Nanobody variants against a DUF3224 domain-containing protein

The target is a DUF3224 domain-containing protein from the Terrabacteria group: MSVKASGTFDVTGWDEQAKDTRPDGTVVTRVRVTKTFHGDLAGTSVTEIQTVTTAAGPTAYVGVECFEGTLHGRKGTFVLQHSAGNDAAGEEWLRWQIVSTSGTGALAGLHGEGQITVDGDGRHFYALDYELP

The starting nanobody, numbered sequentially along its chain: QVQLVESGGGMVQPGGSLRLSCAASGFAIGFYAMSWVRRAPGKGPEWVSTIRGRRGTTNYADSVKGRFTISRDNAKNTLYLQMNSLKPEDTALYYCAARNFLRPDTHWGQGTQVTVSS

This is the structural model for those sequences.
Amino acid sequence: MSVKASGTFDVTGWDEQAKDTRPDGTVVTRVRVTKTFHGDLAGTSVTEIQTVTTAAGPTAYVGVECFEGTLHGRKGTFVLQHSAGNDAAGEEWLRWQIVSTSGTGALAGLHGEGQITVDGDGRHFYALDYELP
Amino acid sequence: QVQLVESGGGMVQPGGSLRLSCAASGFAIGFYAMSWVRRAPGKGPEWVSTIRGRRGTTNYADSVKGRFTISRDNAKNTLYLQMNSLKPEDTALYYCAARNFLRPDTHWGQGTQVTVSS
Repeated sequence: MSVKASGTFDVTGWDEQAKDTRPDGTVVTRVRVTKTFHGDLAGTSVTEIQTVTTAAGPTAYVGVECFEGTLHGRKGTFVLQHSAGNDAAGEEWLRWQIVSTSGTGALAGLHGEGQITVDGDGRHFYALDYELP
Repeated sequence: QVQLVESGGGMVQPGGSLRLSCAASGFAIGFYAMSWVRRAPGKGPEWVSTIRGRRGTTNYADSVKGRFTISRDNAKNTLYLQMNSLKPEDTALYYCAARNFLRPDTHWGQGTQVTVSS
């Protein structure tokens, strides 16, 4: 039986580390992203991503997101796979999944997945469906 | 270089209509969340409307629902705001804004003034 957690986050850092422009005009950029979470997740994360932008417009990113803080008051760390993009029709997709066995402390055994949405004001909202043993 | 240039503002009586345009260059607007934001005299910025995605999903602030319509022409790389049934409360400097879903920062235009008075 899964438990739902929700709230918001702020992106507190966007540090471009490296950029590679390929012959076809595709640009791959390595970025270190930092976030501060509010609500049912309270804490911070660091995400190492690679972004891809294409000359025609579609973009995507993939990365590993390392969270530290509390989840519903339970203290620990865990890791998420984080990817998102849009297709040639412009439809957006996102995957945000907890890496099994990555939980530490009170979060040992944590698993689940979530969603991130952005409202018209640009605020980031998250929802996480998770289980703990 | 990302550039956004608004136009179409002016003076209009209550109940009137105006259409704002925002010409974009340096990026394809169909892959951005495109918004209108307004700043009334003595007030901070107020979000008005956003269009995003290739299907053109739209959202509106409650204060403008049913009166304003956001749209875009991806081939002309231009964002529009059709404003009908204008009220004195709609008087503001209207800005075009663009946000890439990858980055947290927003690109802004210079704004176009809308004044609604009798």

Every structure here is a prediction, and each verdict on binding is computed from the modelled interface rather than measured.

The first mutant pairs Phe31Asn in CDR1 with Arg54Asp in CDR2 and is predicted to destabilize the complex. In the starting design, Phe31 rests against target Gly57, Pro58 and Gly90, while Arg54 lies along target Ala89 and Gly90. The mutant has no reliable pose, so I can only infer that short polar side chains cover these patches poorly. The starting design remains the parent, meaning the best design so far.

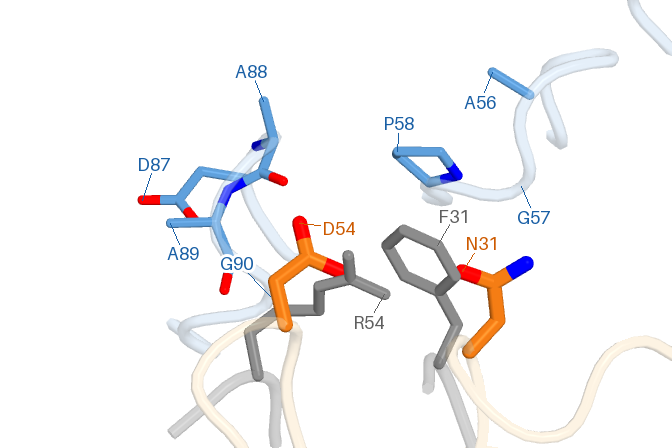
Phe31Asn and Arg54Asp near target Gly57, Pro58, Ala89 and Gly90, with old side chains gray, new ones orange and target residues blue. Only one of the repeated predictions is pictured each time, with dashes for its possible hydrogen bonds; some don't hold up in repeat predictions, and the text doesn't count them.

Gly30Leu, in CDR1, is predicted to stabilize the complex. The glycine makes no consistent contact, whereas leucine reaches target Ala89 and Gly90. Such small residues leave the backbone accessible, and a nonpolar side chain probably helps by burying it. Leu30 joins the parent.

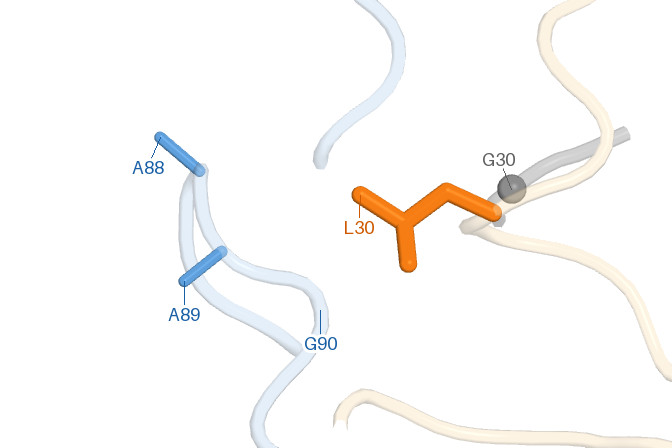
Gly30Leu beside target Ala88, Ala89 and Gly90.

Combining Thr50Ser, Gly53Pro and Arg103Gln is predicted to destabilize the complex greatly. In the parent, Thr50 hydrogen-bonds to the backbone of target Gly120, Gly53 grazes target Gly90 and Glu92, and Arg103 in CDR3 leans on target Trp14 while forming a salt bridge with Glu16. The mutant cannot be placed with confidence. Glutamine lacks the charge and proline may distort CDR2, but the three effects cannot be separated.

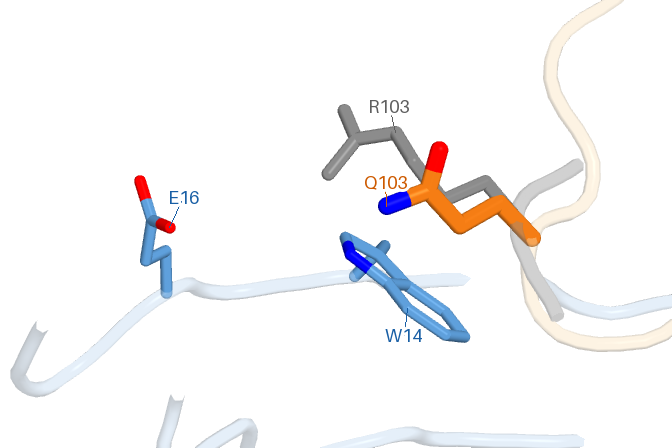
Arg103Gln with target Trp14 and Glu16.

With Gly53Tyr and Asn59His, both in CDR2, the prediction is a less stable complex. Tyr53 gains packing against target Glu92, but His59 gives up the contact that asparagine makes with target Gly120. The backbone hydrogen bond between binder Arg54 and target Gly90 also disappears, suggesting that the loop shifts, perhaps to accommodate the ring.

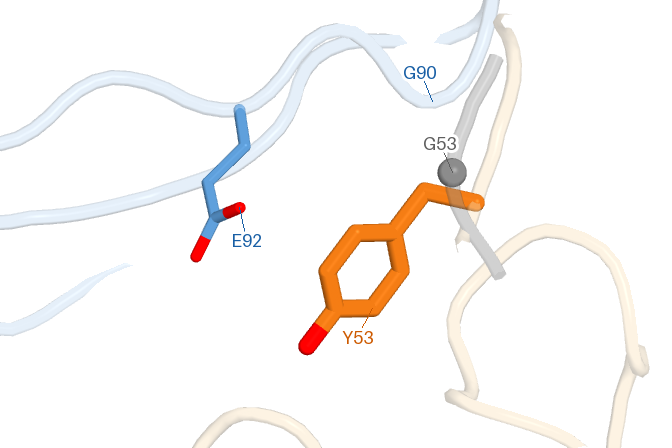
Gly53Tyr next to target Gly90 and Glu92.

Phe31Ser alone is predicted to destabilize the complex severely. The parent's ring covers target Gly57, Pro58, Ala88 and Gly90, bridging two separate stretches of chain, and with serine no convincing bound arrangement emerges. This single edit shows that position 31 matters, probably because a broad, flat side chain is needed to span that surface.

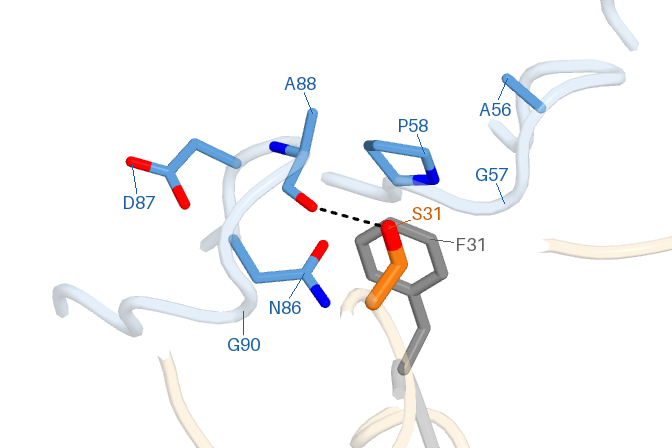
Phe31Ser among target Gly57, Pro58, Ala88 and Gly90.

A large destabilization is predicted for Leu30Ser, Arg54Tyr and Phe101Lys together. All three replace interface residues: Leu30 covers target Ala89 and Gly90, Arg54 forms a salt bridge with target Glu91, and Phe101 in CDR3 sits against target Tyr61, Ala84, Gly85 and Glu92. Losing nonpolar surface and a charge pair at once is a plausible cause, though there is no trustworthy pose to check.

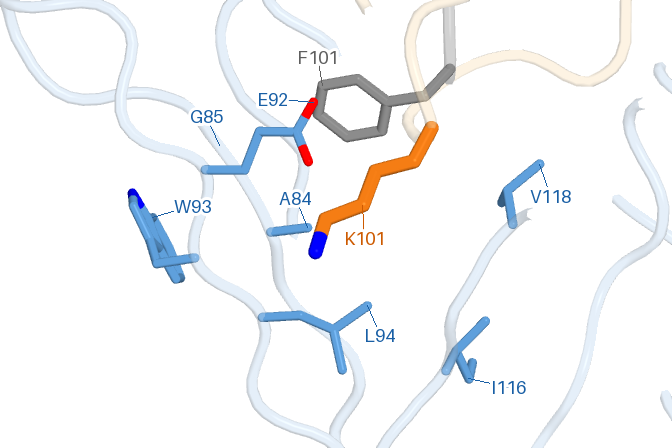
Phe101Lys near target Ala84, Gly85, Glu92 and Val118.

Arg54Ile with Leu102Trp is predicted to destabilize the complex sharply. Isoleucine cannot reproduce the salt bridge from Arg54 to target Glu91, and tryptophan may be too bulky where Leu102 meets target Thr59 and Tyr61. The mutant's placement is uncertain, and either edit could be responsible.

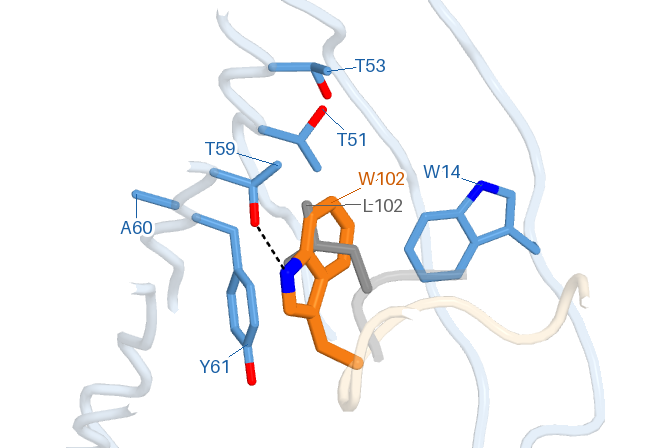
Leu102Trp with target Trp14, Thr51, Thr59 and Tyr61.

The mutant carrying Phe31Tyr, Asn59Phe and Phe101Thr is predicted to stabilize the complex. Tyr31 keeps the ring's packing and adds a hydrogen bond to the backbone of target Ala88. Phe59 lies on target Gly120, as asparagine does, while Thr101 leaves the patch around target Ala84 and touches Val118 instead. The added hydrogen bond is an appealing explanation, but no edit is isolated here. All three pass into the parent.

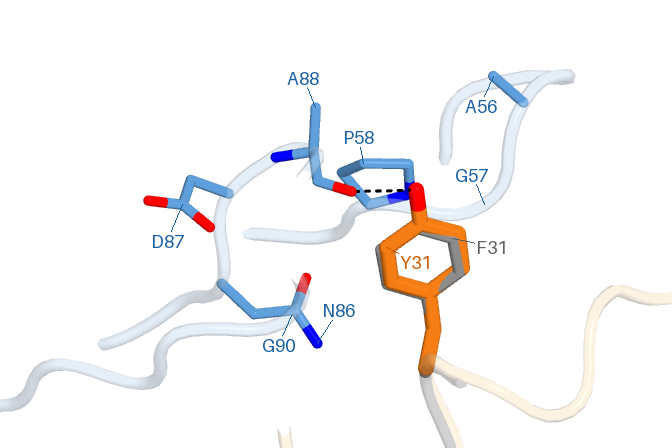
Phe31Tyr among target Gly57, Pro58, Ala88 and Gly90.

Ala33Trp plus Thr101Phe gives a complex predicted to be more stable. Where Ala33 in CDR1 has no lasting contact, tryptophan presses against target Glu92 and Val118 and hydrogen-bonds to the glutamate, a double role that suits an indole. The restored Phe101 trades target Val118 for Thr59, Ala84, Gly85 and Asn86. Binder Arg52 loses its salt bridge to target Glu92, but covering both patches apparently outweighs that. Both edits are kept.

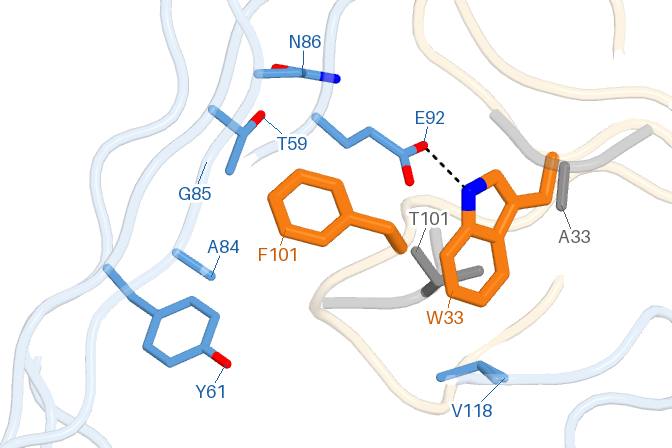
Ala33Trp and Thr101Phe with target Thr59, Ala84, Gly85, Asn86, Glu92 and Val118.

Together, Tyr31Asp, Arg99Lys and Arg103Gly are predicted to destabilize the complex heavily. Of the tyrosine's partners, Asp31 retains only target Gly57. Gly103 loses the salt bridge to target Glu16 and hardly reaches Trp14, while Lys99 forfeits only a marginal contact with target His124. Binder Leu30 and Arg54 also lose contacts at target Gly90 and Glu91, so the disruption seems to spread beyond the edited sites.

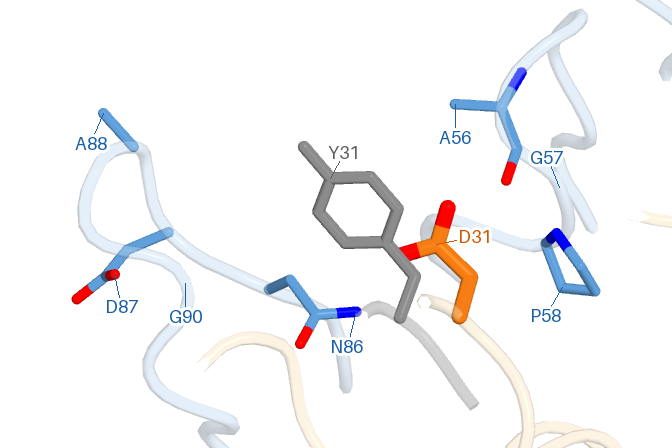
Tyr31Asp near target Gly57, Pro58, Ala88 and Gly90.

Arg99Ile with Leu102Gln is predicted to destabilize the complex. Position 99 again loses only its faint contact with target His124. Leu102 nestles among target Trp14, Thr51, Thr59 and Tyr61; glutamine hydrogen-bonds to target Thr59 and the Ala60 backbone but lets go of Trp14 and Thr51. The new bonds may not repay the lost packing and the cost of stripping water from an amide.

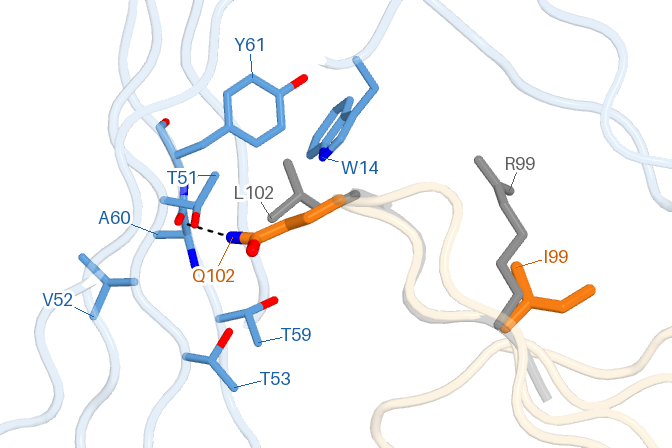
Leu102Gln and Arg99Ile with target Trp14, Thr51, Thr59, Ala60 and Tyr61.

For Arg52Lys, in CDR2, the prediction is destabilization. Both residues are positively charged and both hydrogen-bond to the backbone of target Val118, so the contacts do not explain the difference.

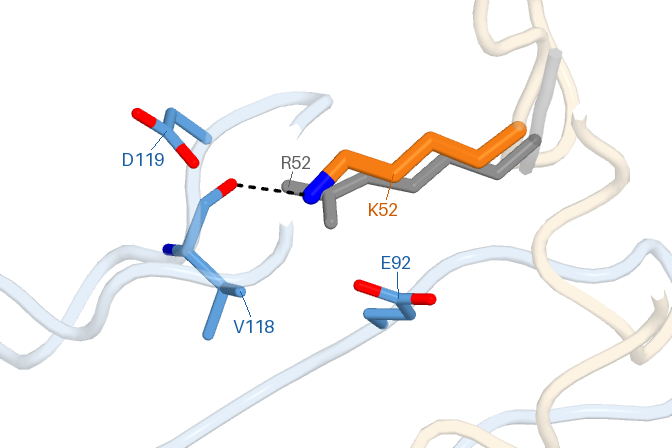
Arg52Lys beside target Glu92, Val118 and Asp119.

Tyr31Phe, Phe59Asn and Arg103Tyr are jointly predicted to destabilize the complex. Phe31 preserves the packing but lacks the hydroxyl that bonds to target Ala88, and Asn59 still touches target Gly120. Tyr103 stays on target Trp14, exchanging the salt bridge with Glu16 for hydrogen bonds to Thr51 and Thr53. Either lost polar interaction could account for the result, as could the smaller side chain at binder position 59.

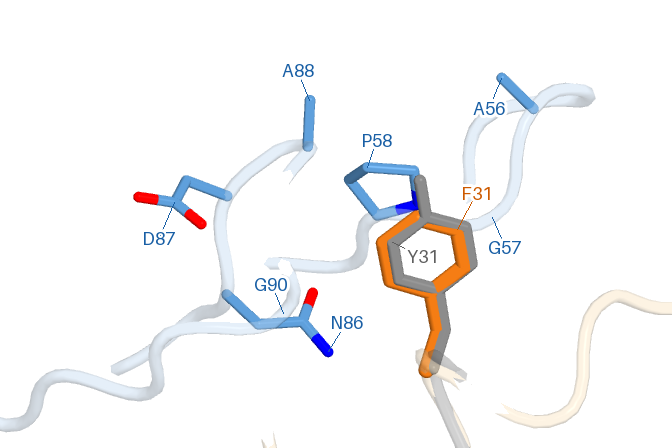
Tyr31Phe among target Gly57, Pro58, Ala88 and Gly90.

The pair Arg52Tyr and Arg55Tyr is predicted to destabilize the complex strongly. Tyr52 rests on target Glu92 in place of bonding to the Val118 backbone, and Tyr55 only brushes target Glu91, where arginine forms a salt bridge. Binder Arg54 also loses its hold on target Gly90. Removing two positive charges from CDR2 probably suits this acidic stretch poorly.

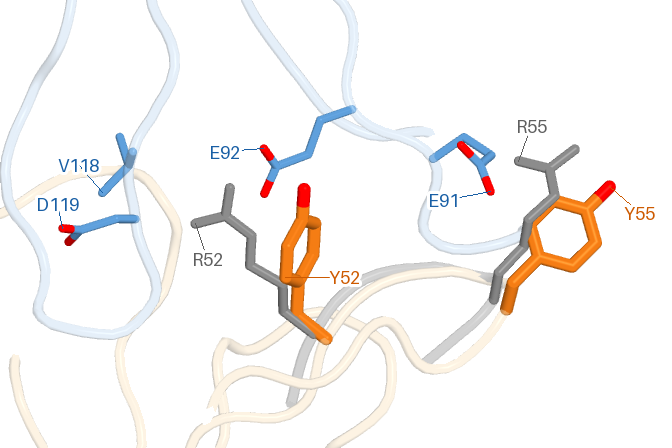
Arg52Tyr and Arg55Tyr with target Glu91, Glu92, Val118 and Asp119.

Tyr31Asn by itself brings a large predicted destabilization. Asparagine still touches target Gly57 and Pro58 and finds a hydrogen bond to the Ala56 backbone, but it no longer reaches Ala88 or Gly90. Binder Leu30 slips off target Gly90, and binder Arg54 loses its salt bridge to target Glu91. As with serine, the likely problem is a side chain too small to bridge both stretches of the target.

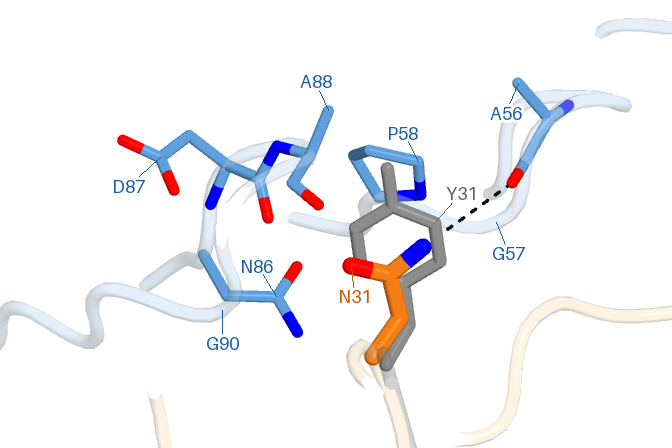
Tyr31Asn near target Ala56, Gly57, Pro58, Ala88 and Gly90.

Introducing Arg52Phe, Phe101Ile and Leu102Thr is predicted to destabilize the complex greatly. Phe52 loses the bond to target Val118 and finds no regular partner. Ile101 keeps target Ala84 and Gly85 but swaps Thr59 and Asn86 for Glu92, while Thr102 picks up target Ala60 and loses Trp14 and Tyr61. The salt bridge from binder Arg55 to target Glu91 goes too. Weaker anchoring by CDR2 and thinner packing by CDR3 may both contribute.

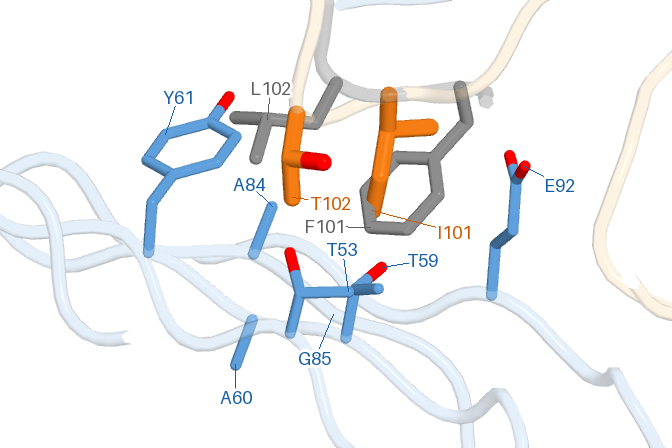
Phe101Ile and Leu102Thr with target Thr59, Ala60, Tyr61, Ala84, Gly85 and Glu92.

The best design overall carries Gly30Leu, Phe31Tyr, Ala33Trp and Asn59Phe. Its interface is modelled with confidence, and its complex is predicted to be far more stable than that of the starting design.

Its sequence is: QVQLVESGGGMVQPGGSLRLSCAASGFAILYYWMSWVRRAPGKGPEWVSTIRGRRGTTFYADSVKGRFTISRDNAKNTLYLQMNSLKPEDTALYYCAARNFLRPDTHWGQGTQVTVSS

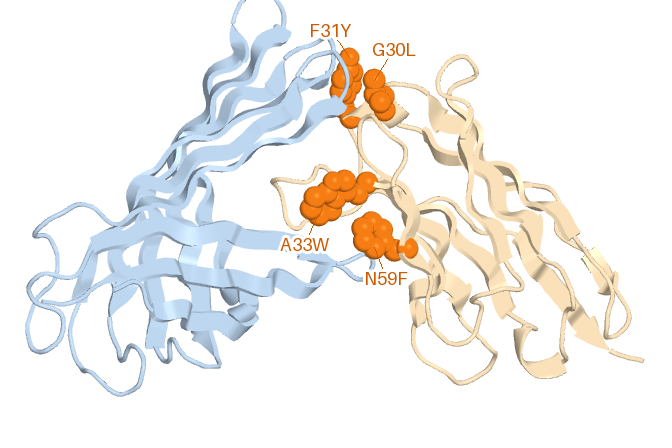
The whole final complex, with the target pale blue, the binder pale orange and side chains that differ from the start as orange spheres.

Against this target, the predictions favor large side chains laid over a surface rich in glycine and alanine. The clearest case is an aromatic ring at binder position 31, spanning target Gly57, Pro58, Ala88 and Gly90, with tyrosine also offering a backbone hydrogen bond. Leucine at 30 extends that cover and helps on its own. Binder Trp33, Phe59 and Phe101 fit the same pattern, though their support comes only from combined edits. Framework Trp47 and CDR2 Thr50 hold the backbone of target Gly120.

The predictions also favor arginine over lysine at binder position 52. Less directly, they support arginines at 54 and 55 facing target Glu91, another at 103 facing target Trp14 and Glu16, and a medium-sized nonpolar residue, leucine, at 102. They argue against small polar residues at 31, against stripping positive charge from CDR2, and against giving up broad packing for a new hydrogen bond.